Antibody Fv variants against a bdelloid WWE domain-containing protein

The target is a WWE domain-containing protein from Bdelloidea, and the sequence used here may be a single domain of it. The binding site combines residues from its strands with a loop carrying a phenylalanine among polar side chains.

Target sequence: MAGESGQWFWNAAQNPFSPNTPAQWEPYSAQDNAKIEQSLKNKDTKAELASHHIFFKERMQVHKSDFQKQRPVKRDPPPPK

Starting antibody Fv: VH: QVQLQESGPGLVKPSETLSLTCTVSGFISRRDVIHWVRQAPGKGLEWLGVITGSGIKEYNTPFTSRLTISVDTSKNQFSLKLSSVTAADTAVYYCARIEDRTLGHWGQGTLVTVSS VL: EIVLTQSPDFQSVTPKEKVTITCRASQSVGSYLHWYQQKPDQSPKLLIKHASTLESGIPSRFSGSGSGTDFTLTINSLEAEDAATYYCQQGYSYPATFGQGTKLEIK

Computed backbone of the complex, before any changes:
Amino acid sequence: MAGESGQWFWNAAQNPFSPNTPAQWEPYSAQDNAKIEQSLKNKDTKAELASHHIFFKERMQVHKSDFQKQRPVKRDPPPPK
Amino acid sequence: QVQLQESGPGLVKPSETLSLTCTVSGFISRRDVIHWVRQAPGKGLEWLGVITGSGIKEYNTPFTSRLTISVDTSKNQFSLKLSSVTAADTAVYYCARIEDRTLGHWGQGTLVTVSS
Amino acid sequence: EIVLTQSPDFQSVTPKEKVTITCRASQSVGSYLHWYQQKPDQSPKLLIKHASTLESGIPSRFSGSGSGTDFTLTINSLEAEDAATYYCQQGYSYPATFGQGTKLEIK
């Protein structure tokens, strides 16, 4: 649905959970962004990408095979409630 | 050095819910990753699921309808619940902490017996 | 799901001999294959990580090799304390999976 499209970003900072580290928001590719948006629209708990899951409640990108590899994500504009 | 200690009921009746805790001697960070693994007497290791300190989790497919894994960082505890148990769920249950993508730290395990 | 098949299931071995245990994955796991030792009534203990890296504190008689689908754990001069069950485990994808185990006994 075109009226609800948004752009997702992931924090590429070297230590993305440090409160003193500036975020480095990188956009997802158009292909990946479309997958994330479809899963959000479907009200799934997560979106599945090639190497990562995007967990919506936690606002987190997590590597499928290494759950220690976590990175914050965000959507612009914020998702509808 | 971080220590893990499982605790549970020892004996559970069939059809009831098995509940376990895994207590961490230090604090639980958001990136901590805990695996739950069980071993029936005389059998091999069976992976049950994974959870992070932030609550992100995944279950092994056969257990998705019966298994709940959770974390309470204020209590330094991870928890496991397995509903509708049968004798096939009798096992030693372990929690294990991930380091460098490996299960380098294991609790001592706790035996749960499912019997009338 | 990635199935790991170990060979042999059981082996009775004379001290000081070389022991070889294999693990075959149903699909490639790269180098994300790990080996654990478990003695009776004990938790598993990590021996080899990432196919070939010896864990700190593990004797040098243990070694691991392989990549992709075929992996080997070697004990070059078996000692009595090595009597245990050995498991391979893949950390490539969830669900994590273990091999069925290889039990070593001393003759």

Numbering runs sequentially along each chain, without an antibody numbering scheme. Binder residues are labelled VH or VL, and all others belong to the target. The loop runs from Lys64 to Lys69, while Phe55, Met60, Val62 and Gln70 lie in strands. All structures and binding effects are model predictions, and experiments might show something different. Each mutant is built on, and compared with, the best design so far, called the template.

The first mutant has phenylalanine in place of VH Ile56, a CDR-H2 residue that rests against the target's Phe55, Glu58, Met60, Val62 and Phe67. Computed binding goes down sharply, and no reliable bound structure is predicted. The patch is mostly hydrophobic, so the likely trouble is shape: a rigid ring may not fit where isoleucine does. The starting design stays the template.

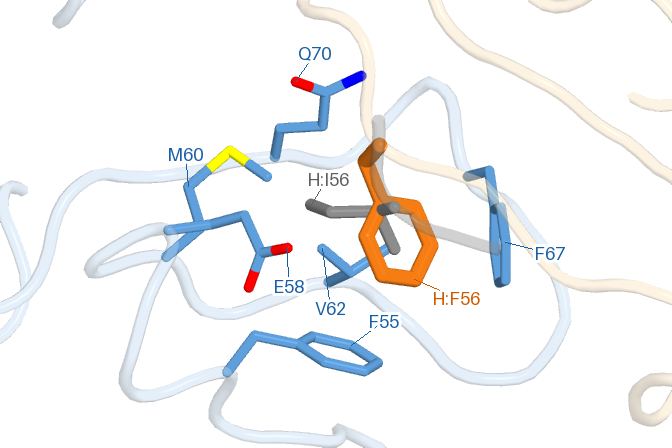
Phenylalanine in place of VH Ile56, with the old side chain gray, the new one orange, and target Phe55, Glu58, Met60, Val62, Phe67 and Gln70 blue. The close-ups each come from a single predicted structure, whose polar contacts are dashed; the description keeps to bonds found in a majority of the models.

In CDR-H1, tryptophan goes in place of VH Val33, which contacts Phe67 and Gln68. The result is a large drop in computed binding, and the mutation is dropped. The Fv cannot be placed with confidence, perhaps because the indole needs more room than there is beside the target loop.

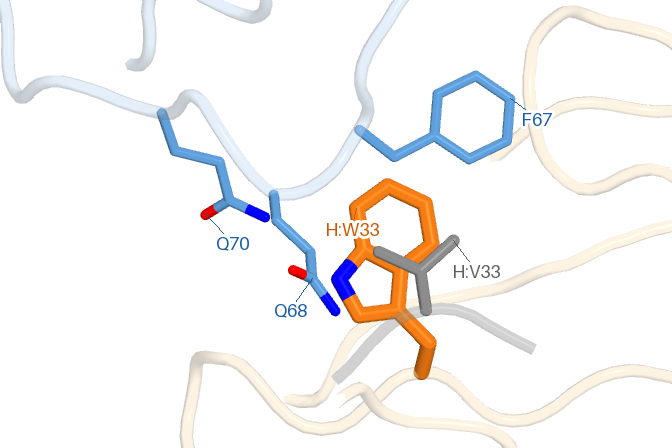
Tryptophan in place of VH Val33, with target Phe67, Gln68 and Gln70.

Tyrosine in place of VH Ile56 again changes the side chain lying across Phe55, Met60 and their neighbours. Computed binding falls far below that of the template, which is kept. There is no dependable model of the complex. Adding a hydroxyl does not rescue the ring, which suggests that aromatic bulk is the shared problem.

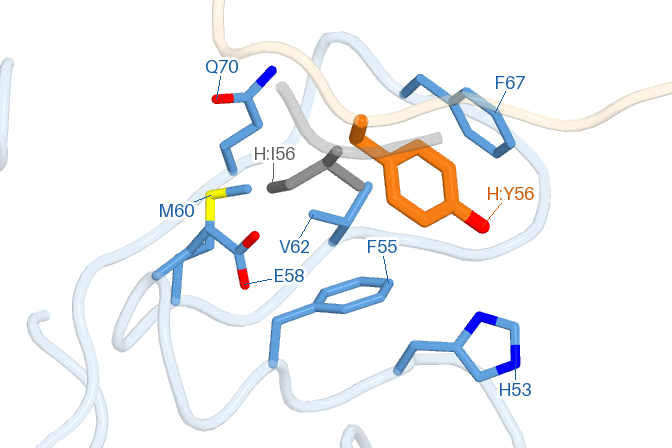
Tyrosine in place of VH Ile56, with target His53, Phe55, Glu58, Met60, Val62, Phe67 and Gln70.

The next mutant puts glutamine in place of VL Ser93, a CDR-L3 residue that only grazes Ser65. Computed binding stays about level, so serine is retained. The glutamine finds no consistent partner on the target, and the position probably lies too near the rim to matter much.

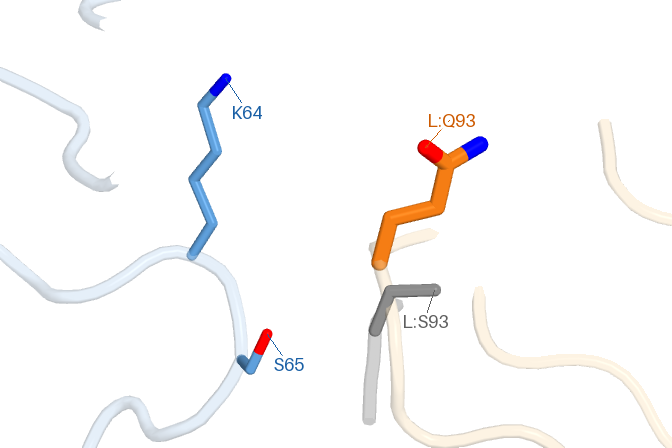
Glutamine in place of VL Ser93, with target Lys64 and Ser65.

Two mutations come together: tyrosine in place of VH Thr52 in CDR-H2, and threonine in place of VH Ile98 in CDR-H3. The old residues touch Phe67 and Gln68, respectively. Computed binding goes down steeply, and neither mutation is kept. The bound arrangement becomes uncertain. Tyrosine could crowd Phe67, or threonine could give up useful packing on Gln68, but this mutant cannot separate the two effects.

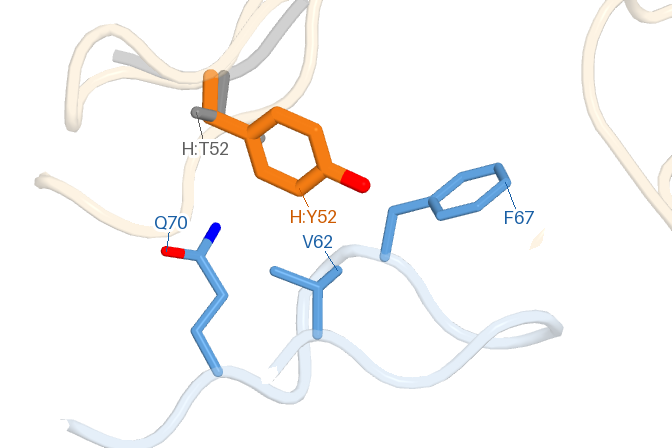
Tyrosine in place of VH Thr52, with target Val62, Phe67 and Gln70.

Arginine in place of VL Tyr92 alters a CDR-L3 residue whose backbone hydrogen bonds to Ser65. There is little change in computed binding, and the template stands. Arginine makes only marginal contact with Ser65, so neither the ring nor that hydrogen bond seems to contribute much.

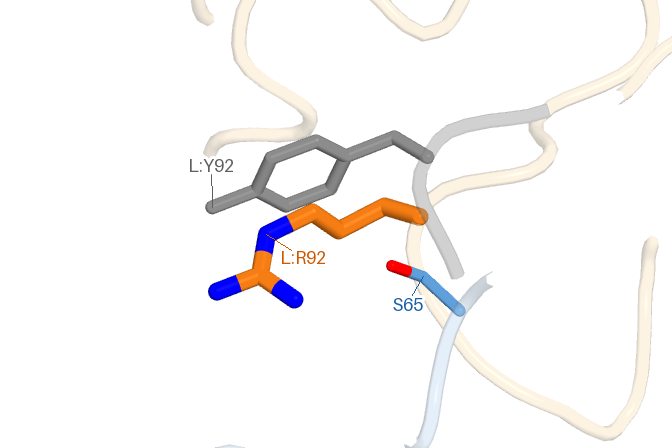
Arginine in place of VL Tyr92, with target Ser65.

Glutamate in place of VH Val33 brings a charge to where valine meets Phe67 and Gln68. Computed binding holds roughly steady, and valine stays. The glutamate sits near the similarly charged Asp66, while new hydrogen bonds link the VH Arg31 backbone to Gln68 and VL Tyr94 to the Phe67 backbone. These may offset the repulsion, and a flexible side chain is probably easier to accommodate than tryptophan.

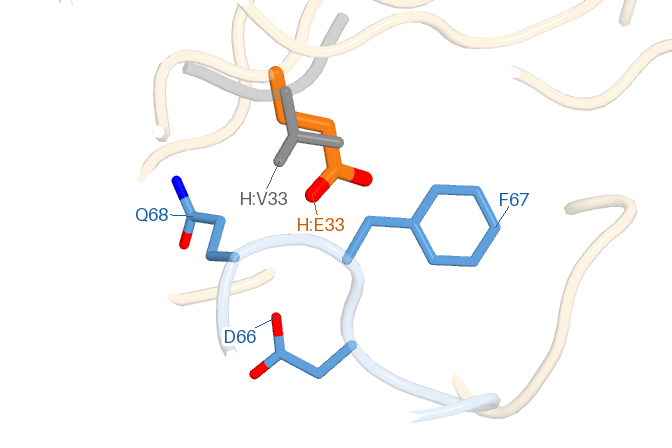
Glutamate in place of VH Val33, with target Asp66, Phe67 and Gln68.

Another CDR-H2 mutant has tryptophan in place of VH Lys57, which lightly brushes Phe55 and Phe67. Computed binding goes down, so lysine is kept. No trustworthy pose emerges, and the lysine's slight contacts do not explain the loss. One possibility is that the large ring disturbs the CDR around it.

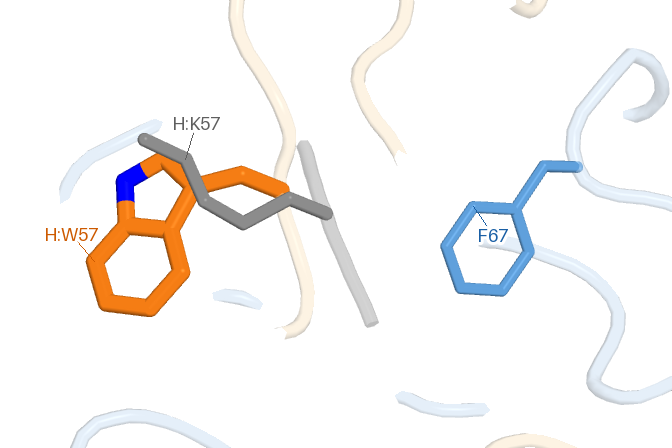
Tryptophan in place of VH Lys57, with target Phe67.

Serine in place of VH Arg30, in CDR-H1, is paired with methionine in place of VL Tyr94, in CDR-L3. The arginine's backbone hydrogen bonds to Gln70, and the tyrosine lies against Phe67. The pair leaves computed binding about where it was and is not carried forward. Methionine still covers Phe67, while serine hardly reaches Gln70. VH Arg101 gains a backbone hydrogen bond to Gln68 but loses its bond to the Ser65 backbone. Also lost are the hydrogen bond from VH Ser54 to Gln70 and the salt bridge from VH Glu58 to Lys46. These polar contacts can apparently shift at little net cost.

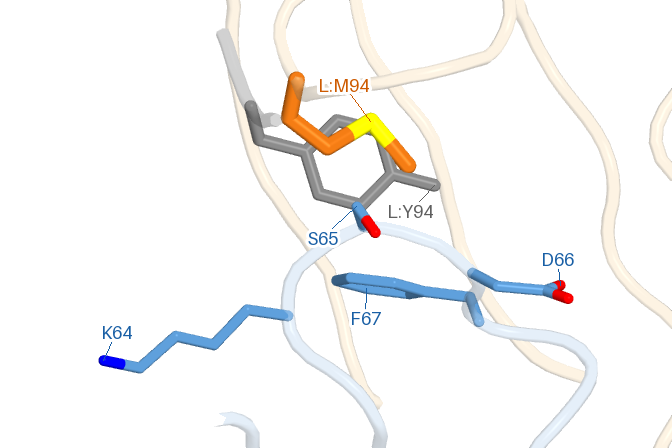
Methionine in place of VL Tyr94, with target Lys64, Ser65, Asp66 and Phe67.

In CDR-H3, tyrosine goes in place of VH Ile98, which leans on Gln68. Computed binding goes up, and this mutant becomes the template. Tyrosine keeps the Gln68 contact and also reaches Asp66, packing against it and forming a hydrogen bond. Nearby, VH Glu99 and the VH Asp100 backbone now hydrogen bond to Gln68, and VL Tyr94 to the Phe67 backbone. The bonds from VH Ser54 to Gln70 and from VH Arg101 to the Ser65 backbone disappear. A longer side chain with a polar tip probably suits this polar stretch of loop better than a purely aliphatic one.

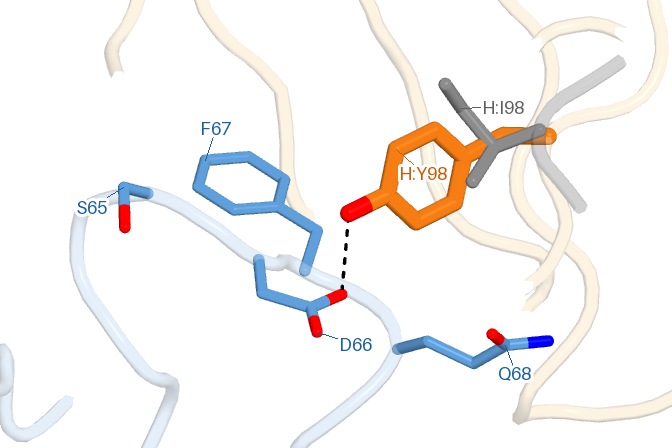
Tyrosine in place of VH Ile98, with target Ser65, Asp66, Phe67 and Gln68.

Methionine in place of VL Tyr94 is now tried alone. In the new template, the tyrosine contacts Lys64, Ser65 and Phe67 and hydrogen bonds to the Phe67 backbone. Computed binding is essentially unchanged, and tyrosine remains. Methionine lies against Ser65 and Phe67 without the hydrogen bond, and VH Glu99 loses its bond to Gln68. Covering Phe67 may be the main job of this position.

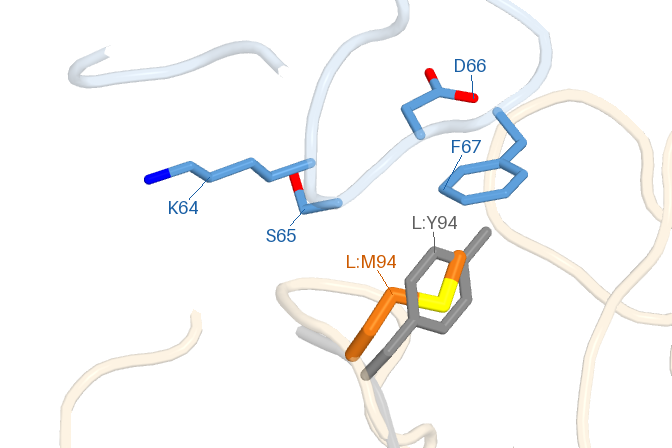
Methionine in place of VL Tyr94, beside target Lys64, Ser65, Asp66 and Phe67.

The next mutant combines phenylalanine in place of VH Val33 with glycine in place of VH Arg101. The valine touches Phe67 and Gln68, and the CDR-H3 arginine packs against Asp66 and forms a salt bridge with it, though it also lies near the positive Lys69. Computed binding drops a long way, and both mutations are discarded. The complex is no longer predicted with confidence. The ring may crowd the loop, as suspected for tryptophan, while glycine removes the salt bridge and may loosen CDR-H3. Either or both could be responsible.

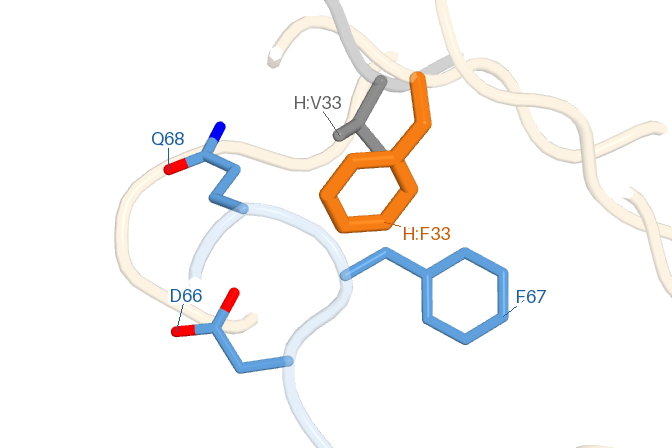
Phenylalanine in place of VH Val33, with target Asp66, Phe67 and Gln68.

Serine in place of VH Thr52 removes a methyl group from a residue touching Phe67. Computed binding barely moves, leaving the template as it is. Serine only skims Phe67 and Gln70. VH Ser54 regains its hydrogen bond to Gln70, but VH Arg31 loses contact with Phe17, and VH Arg101 loses its packing and salt bridge with Asp66. The changes may roughly cancel, and the salt bridge does not appear essential.

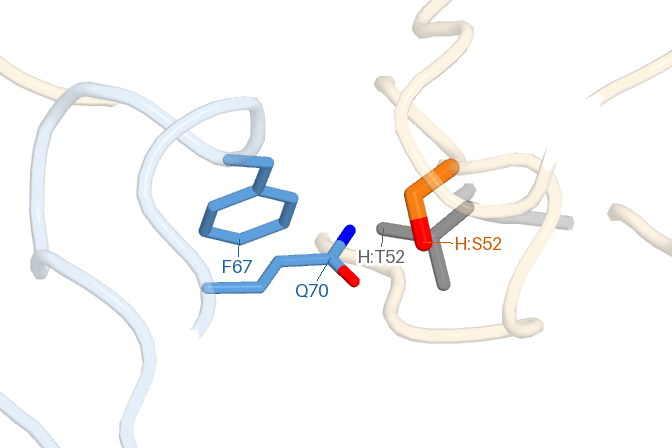
Serine in place of VH Thr52, with target Phe67 and Gln70.

Threonine in place of VH Glu99 shortens a CDR-H3 side chain that hydrogen bonds to Gln68. Computed binding comes out about the same, and glutamate is retained. Threonine scarcely touches Gln68, which suggests that this hydrogen bond adds little.

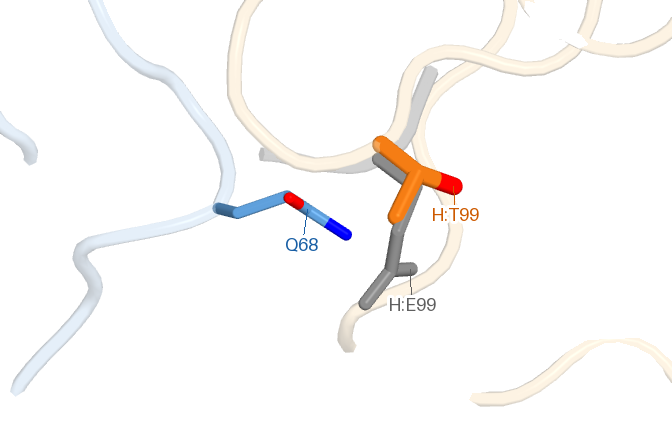
Threonine in place of VH Glu99, with target Gln68.

Proline in place of VH Arg30 comes with isoleucine in place of VH Thr52. In the template, the arginine lies against Phe17 and Met60 and hydrogen bonds to Gln70 through its backbone, while the threonine contacts Phe67. Together the mutations send computed binding up, and both enter the template. Isoleucine spans Val62, Phe67 and Gln70, whereas proline has only a glancing contact with Gln70. The VH Arg31 backbone now hydrogen bonds to Gln70, and VH Glu99 loses its bond to Gln68. Broader hydrophobic packing by isoleucine is a plausible reason, as is a stiffer CDR-H1 from proline, but neither mutation is tested alone.

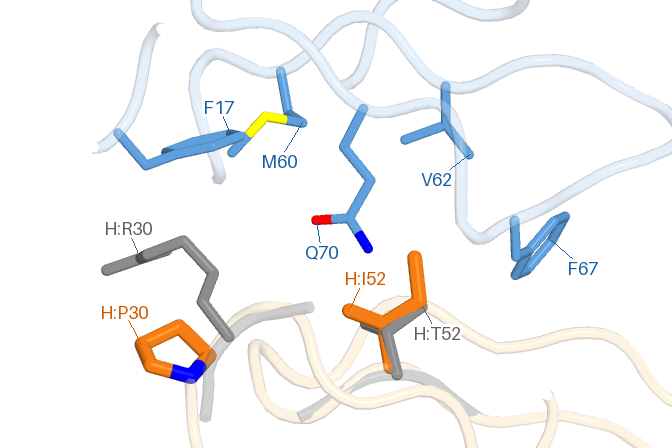
Isoleucine in place of VH Thr52 and proline in place of VH Arg30, with target Phe17, Met60, Val62, Phe67 and Gln70.

Isoleucine in place of VH Arg31 changes a CDR-H1 residue that contacts Phe17 and Gln70 and makes that backbone hydrogen bond. Computed binding goes down, and arginine stays. Isoleucine keeps all the same contacts, so they do not explain the result. The arginine's length or charge may matter.

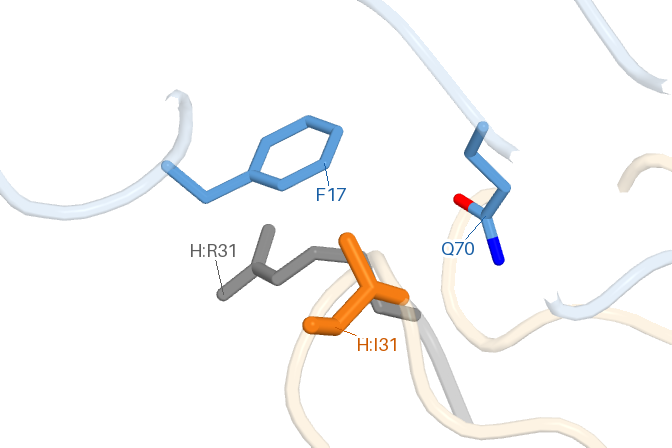
Isoleucine in place of VH Arg31, with target Phe17 and Gln70.

Proline goes in place of VH Ile56, which in this template touches the target's Phe55, Glu58, Met60 and Phe67. Computed binding goes up by a wide margin, making this mutant the template. Proline gives up Phe67 but keeps the other contacts. VH Arg31 adds a hydrogen bond to Gln70, and VH Glu58 gains one to His53. A compact residue that restricts the backbone may let CDR-H2 settle against the strands, consistent with the poor showing of the bulky aromatics here.

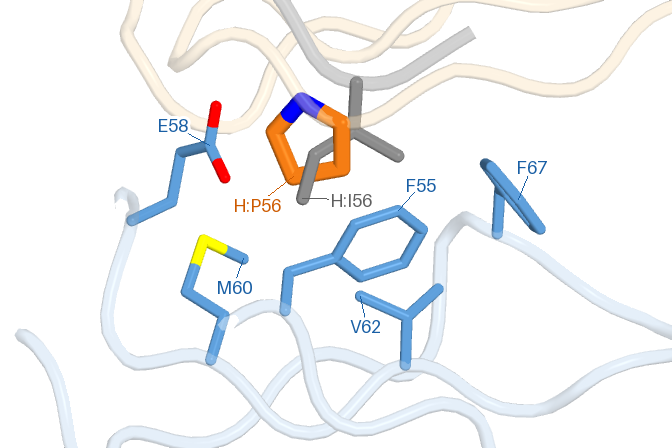
Proline in place of VH Ile56, with target Phe55, Glu58, Met60, Val62 and Phe67.

This mutant is the best design overall, with a confidently predicted interface and computed binding far above the start. It carries VH Pro30, VH Ile52, VH Pro56 and VH Tyr98, with VL unchanged.

Final Fv: VH: QVQLQESGPGLVKPSETLSLTCTVSGFISPRDVIHWVRQAPGKGLEWLGVIIGSGPKEYNTPFTSRLTISVDTSKNQFSLKLSSVTAADTAVYYCARYEDRTLGHWGQGTLVTVSS VL: EIVLTQSPDFQSVTPKEKVTITCRASQSVGSYLHWYQQKPDQSPKLLIKHASTLESGIPSRFSGSGSGTDFTLTINSLEAEDAATYYCQQGYSYPATFGQGTKLEIK

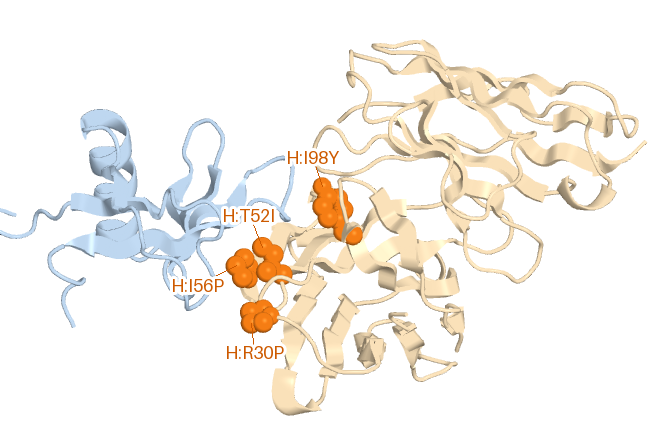
The whole final complex, with the target pale blue, the binder pale orange, and side chains that differ from the start as orange spheres.

The predictions favor a binder that surrounds Phe67, here with VH Val33, VH Val50, VH Ile52, VH Glu58 and VL Tyr94, where methionine serves about as well as the tyrosine. Over Phe55 and Met60 they favor a compact proline at VH position 56, and near Val62 an aliphatic isoleucine at VH position 52, at least alongside VH Pro30. The polar part of the site suits hydrogen-bonding partners: tyrosine at VH position 98 for Asp66, the CDR-H3 backbone for Gln68, and arginine in preference to isoleucine at VH position 31 for Gln70. The mutations tried at VH position 99 and VL positions 92 and 93 make little difference.

The main thing to avoid is aromatic bulk at VH positions 33, 56 and 57, and possibly 52. Of the places tried, only VH position 98, where tyrosine can reach Asp66, takes a new aromatic ring with a gain in computed binding.